# Fitting a nanobody to a DUF2624 protein, one swap at a time

The site on this DUF2624 domain-containing protein from Bacillaceae posed a problem of mixed chemistry. It was mostly helical, with aliphatic and aromatic side chains lying among lysines and small polar groups. A binder had to cover the oily parts while leaving the polar ones either a partner or access to water.

Target sequence: MKILTMNIYQQIINQKLKTLTPDDLMKYGKQYDIYVSKQQATNVLKLIRKNKNINIFNPDEKNQLLREIARVTSPEVARKLNQLFIKFTS

Starting nanobody sequence: DVQLVESGGGLVQPGGSLRLSCAASGFTNDIGFMGWFRQAPGKEREFIGTIFKLFNETWYAVSEKGRFTISRDNSKNTLYLQMNSLRPEDTAVYYCARIVVIKGGPVPTYWGQGTLVTVSS

Structure prediction before any mutation:
Amino acid sequence: MKILTMNIYQQIINQKLKTLTPDDLMKYGKQYDIYVSKQQATNVLKLIRKNKNINIFNPDEKNQLLREIARVTSPEVARKLNQLFIKFTS
Amino acid sequence: DVQLVESGGGLVQPGGSLRLSCAASGFTNDIGFMGWFRQAPGKEREFIGTIFKLFNETWYAVSEKGRFTISRDNSKNTLYLQMNSLRPEDTAVYYCARIVVIKGGPVPTYWGQGTLVTVSS
Repeated sequence: MKILTMNIYQQIINQKLKTLTPDDLMKYGKQYDIYVSKQQATNVLKLIRKNKNINIFNPDEKNQLLREIARVTSPEVARKLNQLFIKFTS
Repeated sequence: DVQLVESGGGLVQPGGSLRLSCAASGFTNDIGFMGWFRQAPGKEREFIGTIFKLFNETWYAVSEKGRFTISRDNSKNTLYLQMNSLRPEDTAVYYCARIVVIKGGPVPTYWGQGTLVTVSS
């Protein structure tokens, strides 16, 4: 079976980014035991929107984004996000 | 051991509806990245749509927009494909798959055996 196209990833991400708020991020995080302040969630959203071209399904690009997320939140948050990503993509 | 089992296929008249199920067993984790695919006689397996739990989003191939709906039962590790307004062209073996992200991108890696849907008068 052929690898799903990059276009599908971008459409999923762009669709989610249109409506995502800091409160949404906090709620999603809480569901997975990831806790961030509203300011941290706001900063993460700014970071993601600034980097909308990042392909999170590419390991190098994902790791770059996670390092930036760690700076505006914490290494623990970034580690938990990575673990969650691996859980849902393995 | 990971197992995916599709069910709900059968014979249906044009214009009818079917709901397919994909039951997951042997998983110790939530199934977070899944897709539905189909293969018509003499054709390559084609993508229908996907669900990615991390973003809580579903996405469909353009050709199937509006007729097919993917959903999930959070309590049963079961994925569904609701198919409406069926046409003879929808006749195919329908598969669910768990999508694994490898270095080259998302790849459907674990497949069920498929369930046959026949749309005919």

Every structure and binding outcome described here was computed, and none was measured. Each round tested one swap in the nanobody against the baseline, meaning the best design up to that point. Residues are numbered sequentially along each chain, without an antibody numbering scheme, and CDR1, CDR2 and CDR3 are the nanobody's three variable loops.

## Round 1: P108V

P108V, in CDR3, was predicted to be far worse. The proline had rested against the target's M1, and the valine variant could not be placed reliably. Both side chains are nonpolar, so the loss may have come from removing proline's restraint on the loop backbone.

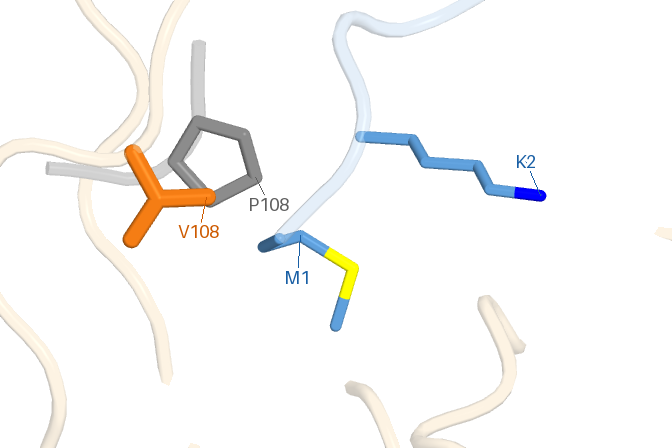
P108V laid onto the earlier design's pose, with the old side chain gray, the new one orange, and target residues M1 and K2 blue. Only one of the repeated predictions is pictured each time, with dashes for its possible hydrogen bonds; the discussion ignores those that don't recur across predictions.

## Round 2: F52Y

The F52Y variant was predicted to bind less tightly than the baseline. This CDR2 phenylalanine had touched the target's F57, F88 and T89. Tyrosine gave no dependable pose, but its added hydroxyl may have been hard to accommodate in such an aromatic neighborhood.

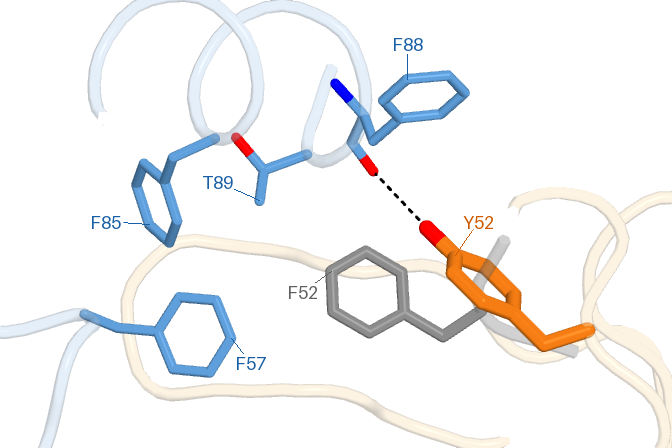
F52Y beside target residues F57, F85, F88 and T89.

## Round 3: G32K

With G32K, the modeled binder appeared to hold the target less tightly. The CDR1 glycine had only grazed the target's F88, and the variant's placement was uncertain. A long, charged lysine may have crowded the spot or disturbed the loop's shape.

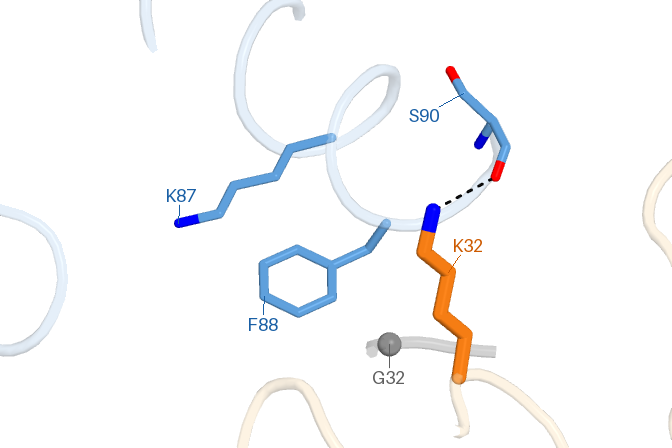
G32K near target residues K87, F88 and S90.

## Round 4: F52N

The modeling suggested that F52N loosened binding greatly. No credible arrangement replaced the ring's contacts with the target's F57, F88 and T89. Like tyrosine, asparagine brought a polar group, but it also gave up most of the oily surface, which could explain the larger loss.

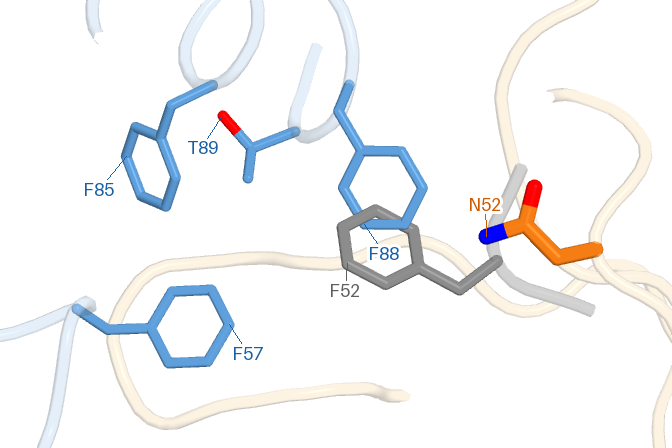
F52N beside target residues F57, F85, F88 and T89.

## Round 5: F33G

For the F33G variant, predicted affinity declined. The CDR1 phenylalanine had met the target's F57, ring against ring. Glycine left no side chain to cover that surface, a likely cost, although the new complex was too uncertain to inspect.

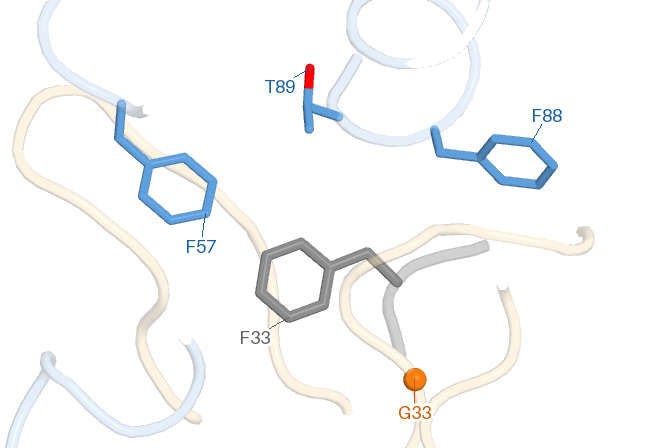
F33G with target residues F57, F88 and T89.

## Round 6: V101H

The computed call on V101H was worse. This CDR3 valine had nestled against the target's F57 and T89, forming a backbone-to-backbone hydrogen bond with the latter. The variant had no reliable pose, perhaps because a larger, more polar histidine hindered that close approach.

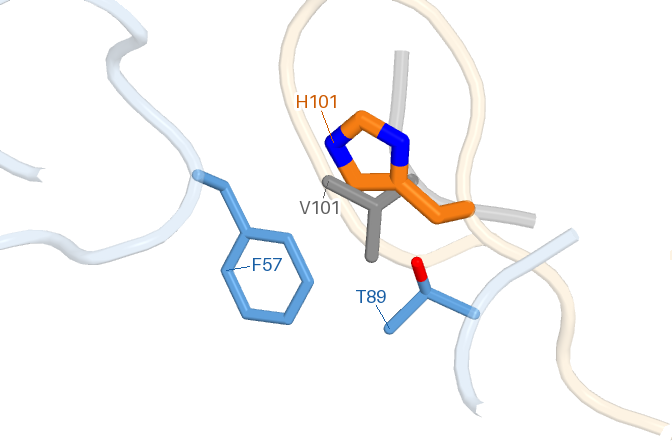
V101H beside target residues F57 and T89.

## Round 7: F33Q

The F33Q variant was expected to bind less tightly than the baseline. Its placement was unclear, leaving no evident substitute for the contact with the target's F57. Since glycine and polar glutamine both fell short, binder position 33 seemed to need nonpolar bulk.

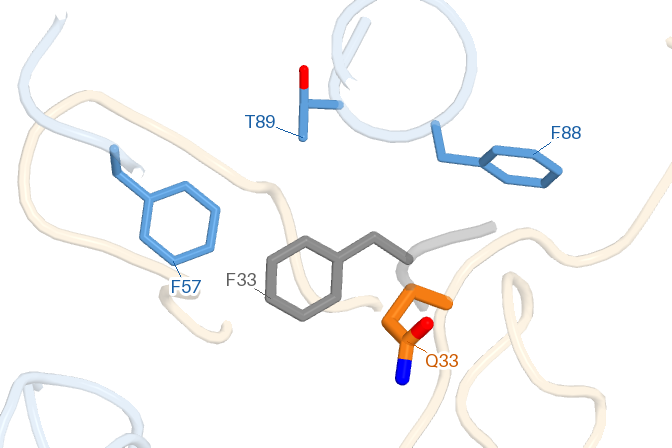
F33Q with target residues F57, F88 and T89.

## Round 8: F52L

With F52L, the binder appeared to grip more tightly in the prediction, and this variant became the baseline. Where phenylalanine had touched the target's F57, F88 and T89, leucine kept only F88. Elsewhere, the binder's I31 gained a contact with the target's Y32.

Unlike tyrosine and asparagine, leucine added no polar group. Its smaller, branched shape may have let the neighboring loops settle more comfortably, outweighing the direct contacts it gave up.

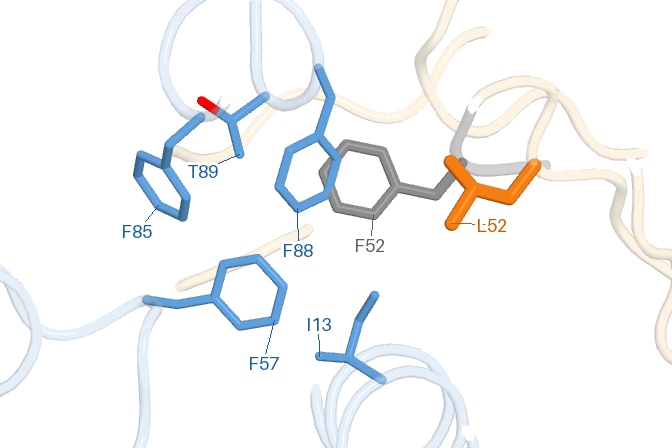
F52L among target residues I13, F57, F85, F88 and T89.

## Round 9: F55R

The modeling suggested that F55R greatly loosened binding relative to the new baseline. In that baseline, this CDR2 ring lay against the target's K16 and Y28. Arginine yielded no trustworthy pose, and may have both sacrificed ring packing and brought a positive charge too near the lysine.

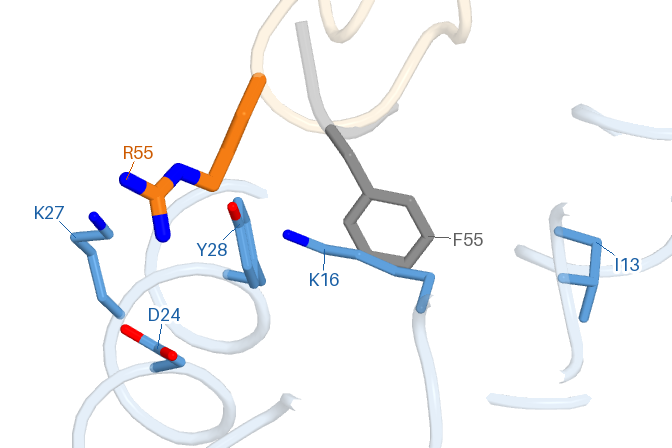
F55R laid onto the earlier design's pose, with target residues including K16, D24, K27 and Y28.

## Round 10: N29L

For N29L, computed affinity declined. The CDR1 asparagine had touched the target's K87 and hydrogen-bonded to its backbone, whereas leucine made no lasting contact. The binder's F33 also lost the target's I12. Binder residues L52, W59 and P108 picked up the target's I12, Q15 and T5, respectively, but that extra packing apparently did not compensate.

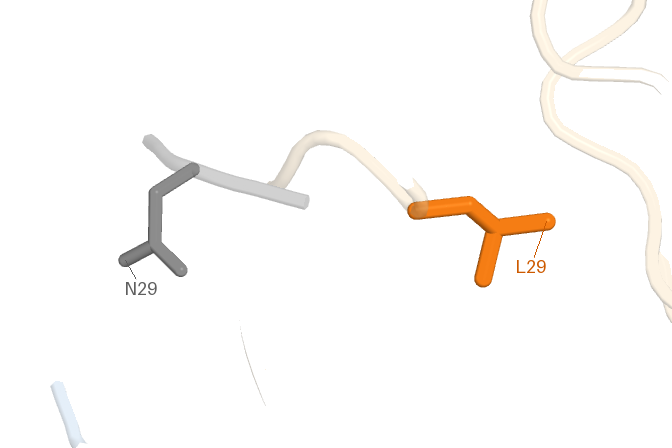
N29L, with the old binder laid onto the new pose and no target residue close enough to draw.

## Round 11: F55D

F55D came out far worse in the prediction. Aspartate might in principle have paired with the target's K16, but no convincing complex emerged. A short, charged side chain was probably a poor replacement for a ring covering both that lysine and the target's Y28.

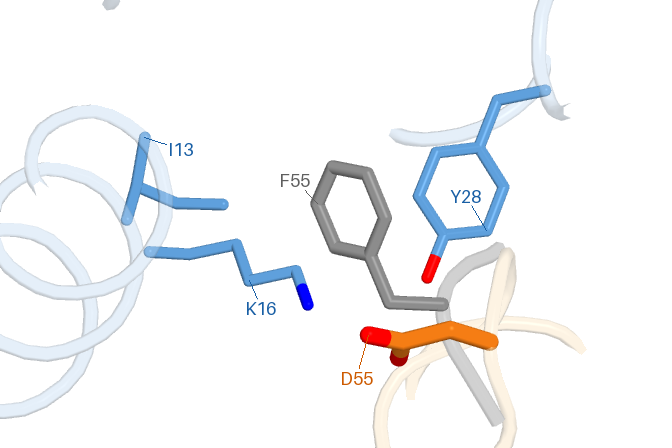
F55D laid onto the earlier design's pose, beside target residues I13, K16 and Y28.

## Round 12: F55E

The F55E variant was predicted to bind far less tightly than the baseline. Glutamate offered more reach than aspartate, yet the pose was again unresolved. This suggested that the target's K16 served here mainly as a packing surface, since lysine has a long hydrocarbon stem beneath its charge.

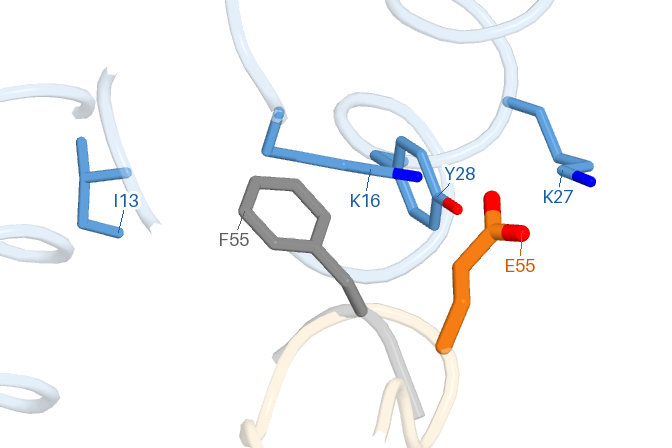
F55E laid onto the earlier design's pose, beside target residues I13, K16, K27 and Y28.

## Round 13: W59L

With W59L, modeled binding appeared much weaker. The CDR2 tryptophan had leaned on the target's I12, while leucine touched Q11, I12 and Q15 in a shifted pose. Binder residues F37, L52 and P108 gained contacts with the target's I8, I12 and L4, respectively.

However, the binder's N29 and I31 both lost the target's K87, and I31 also lost Y32. The broad indole may have held the nanobody at an angle that leucine could not support, despite touching more neighbors.

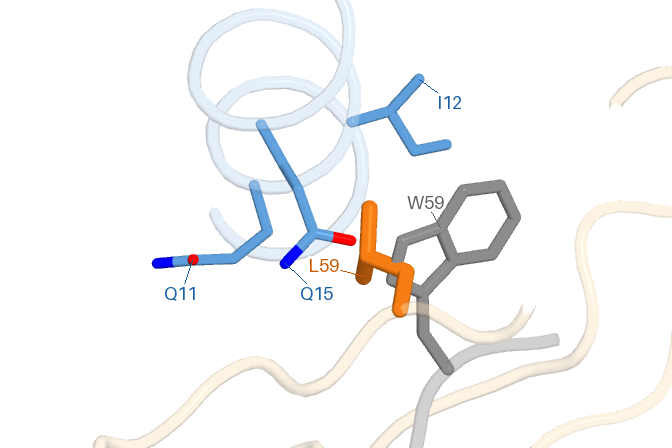
W59L beside target residues Q11, I12 and Q15.

## Round 14: R98N

The modeled complex suggested that R98N loosened binding. The CDR3 arginine had hydrogen-bonded to the backbone of the target's S90, while asparagine, probably too short, found no consistent partner. The binder's N29 gained a hydrogen bond to that same backbone without making up the difference.

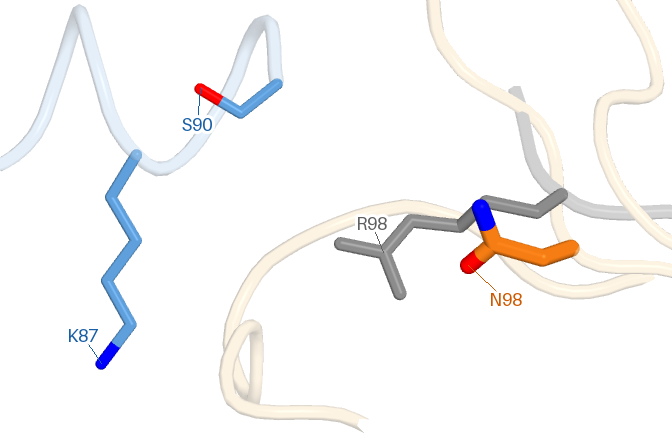
R98N near target residues K87 and S90.

## Round 15: I99V

For I99V, predicted affinity held about steady, and the baseline kept its isoleucine. Both versions of this CDR3 residue sat against the target's Y9, so isoleucine's extra carbon seemed to contribute little.

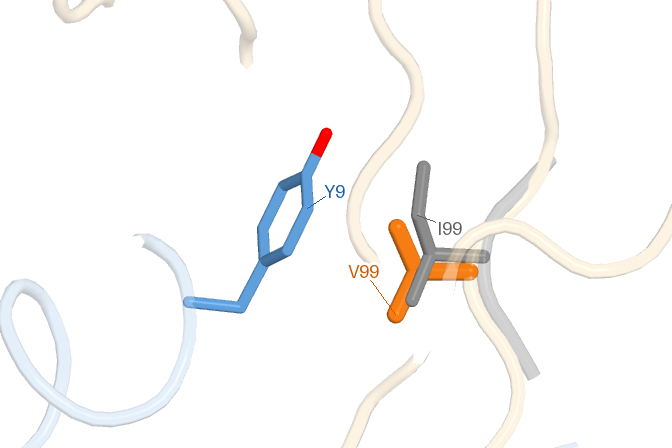
I99V beside target residue Y9.

## Round 16: P106A

The computed call on P106A was no real difference, so proline stayed. Alanine preserved this CDR3 position's contacts with the target's Y9 and F57, suggesting that the proline ring offered no net advantage over a methyl group.

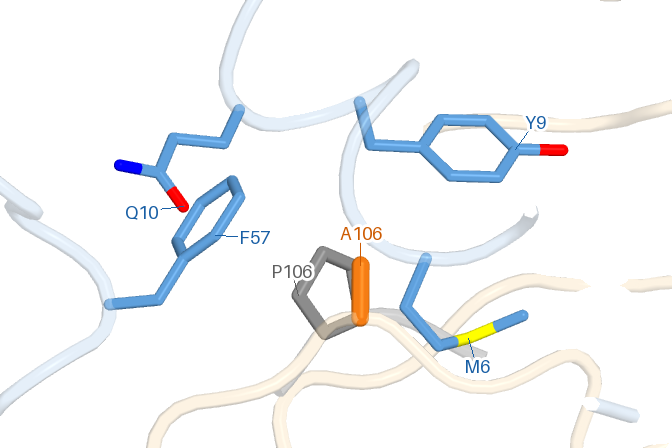
P106A with target residues M6, Y9, Q10 and F57.

## Round 17: F55G

The F55G variant was expected to bind much less tightly than the baseline. Glycine removed the ring that had covered the target's K16 and Y28, and no firm pose remained. Because this swap added no charge, lost packing became the simplest explanation for all four results at binder position 55.

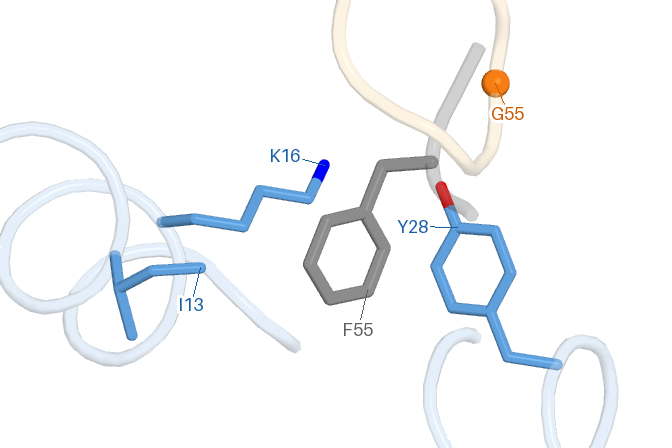
F55G laid onto the earlier design's pose, beside target residues I13, K16 and Y28.

## Round 18: N29F

With N29F, the binder appeared to hold less tightly in the model. Phenylalanine made no persistent contact, giving up asparagine's packing and hydrogen bond at the target's K87. Together with N29L, this pointed to a polar role that an oily side chain could not fill.

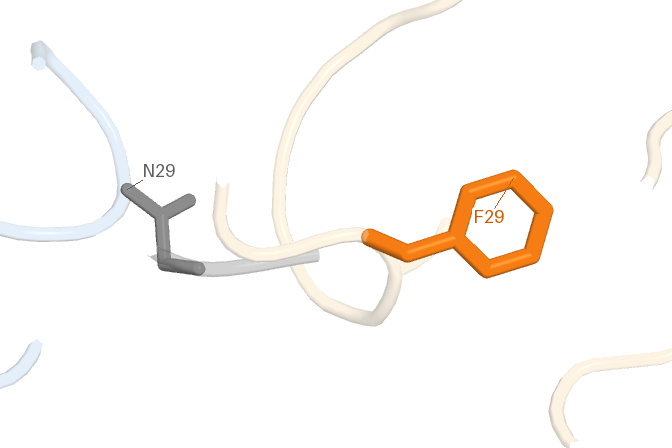
N29F, with the old binder laid onto the new pose and no target residue near enough to show.

## Round 19: P106G

The modeled complex suggested that P106G tightened binding, and the swap was kept. Glycine gave up proline's contacts with the target's Y9 and F57 and formed no stable ones itself. The pose shifted: the binder's F33 gained the target's F57 and T89, and the backbone of binder M34 hydrogen-bonded to the target's Y9. Meanwhile, binder I31 left the target's Y32, K87 and F88.

Since alanine had changed little, removing the proline ring was apparently not enough. Glycine's greater flexibility, or its lack of a side chain, may have allowed the new seating.

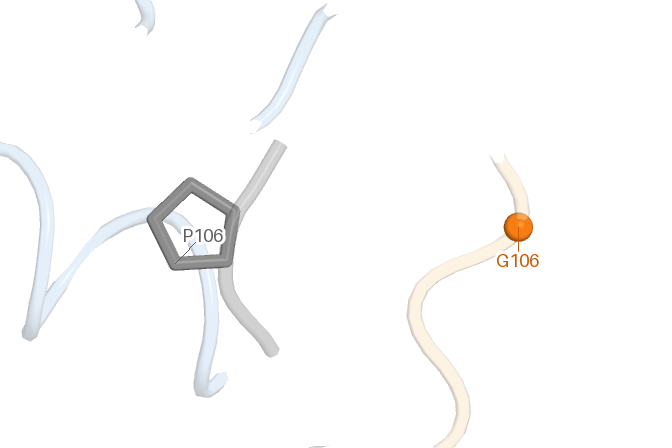
P106G, with the old binder laid onto the new pose and no target residue close enough to draw.

## The resulting design

The best design in the series carried F52L and P106G. It was predicted to bind far better than the start, although confidence in its modeled interface was only moderate.

Final sequence: DVQLVESGGGLVQPGGSLRLSCAASGFTNDIGFMGWFRQAPGKEREFIGTILKLFNETWYAVSEKGRFTISRDNSKNTLYLQMNSLRPEDTAVYYCARIVVIKGGGVPTYWGQGTLVTVSS

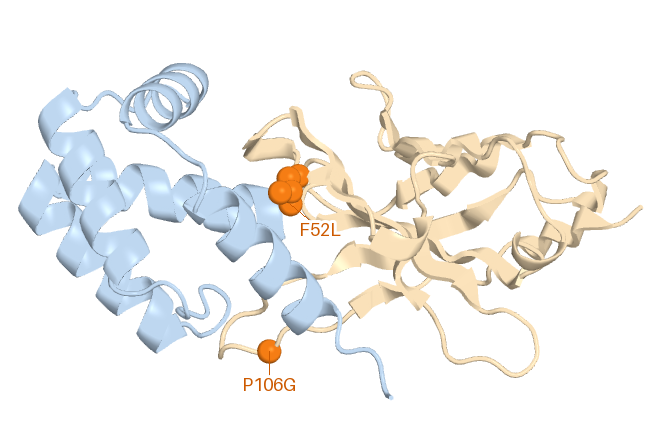
The whole final complex, with the target pale blue, the binder pale orange, and side chains that differ from the start as orange spheres.

## What this target wanted from a binder

The predictions favored nonpolar coverage, with size tuned to each position. In the final model, the binder's F55 covered the target's K16 and Y28, and binder W59 met I12 and Q15. The binder's F33 lay among the target's Y9, I13, F57, F88 and T89. These large rings outperformed every replacement tried. Smaller oily side chains were favored at binder L52, which ended up against the target's I12, and at binder V101, beside F57, F85 and T89. Either isoleucine or valine served at position 99.

The predictions also favored polar side chains that could reach the target's backbone, notably binder R98 reaching S90. Asparagine beat oily residues at binder position 29, though it was tested before the last pose shift and was not among the final contacts. Within CDR3, the preference was for glycine at 106 and for proline over valine at 108, probably for reasons of loop shape.

The changes to avoid, by these predictions, were polar groups at binder positions 33, 52 and 101, lysine at 32, charge at 55, and removal of the rings at 33, 55 or 59. A residue's own contacts were an incomplete guide: both retained swaps touched less of the target directly, while new contacts formed elsewhere.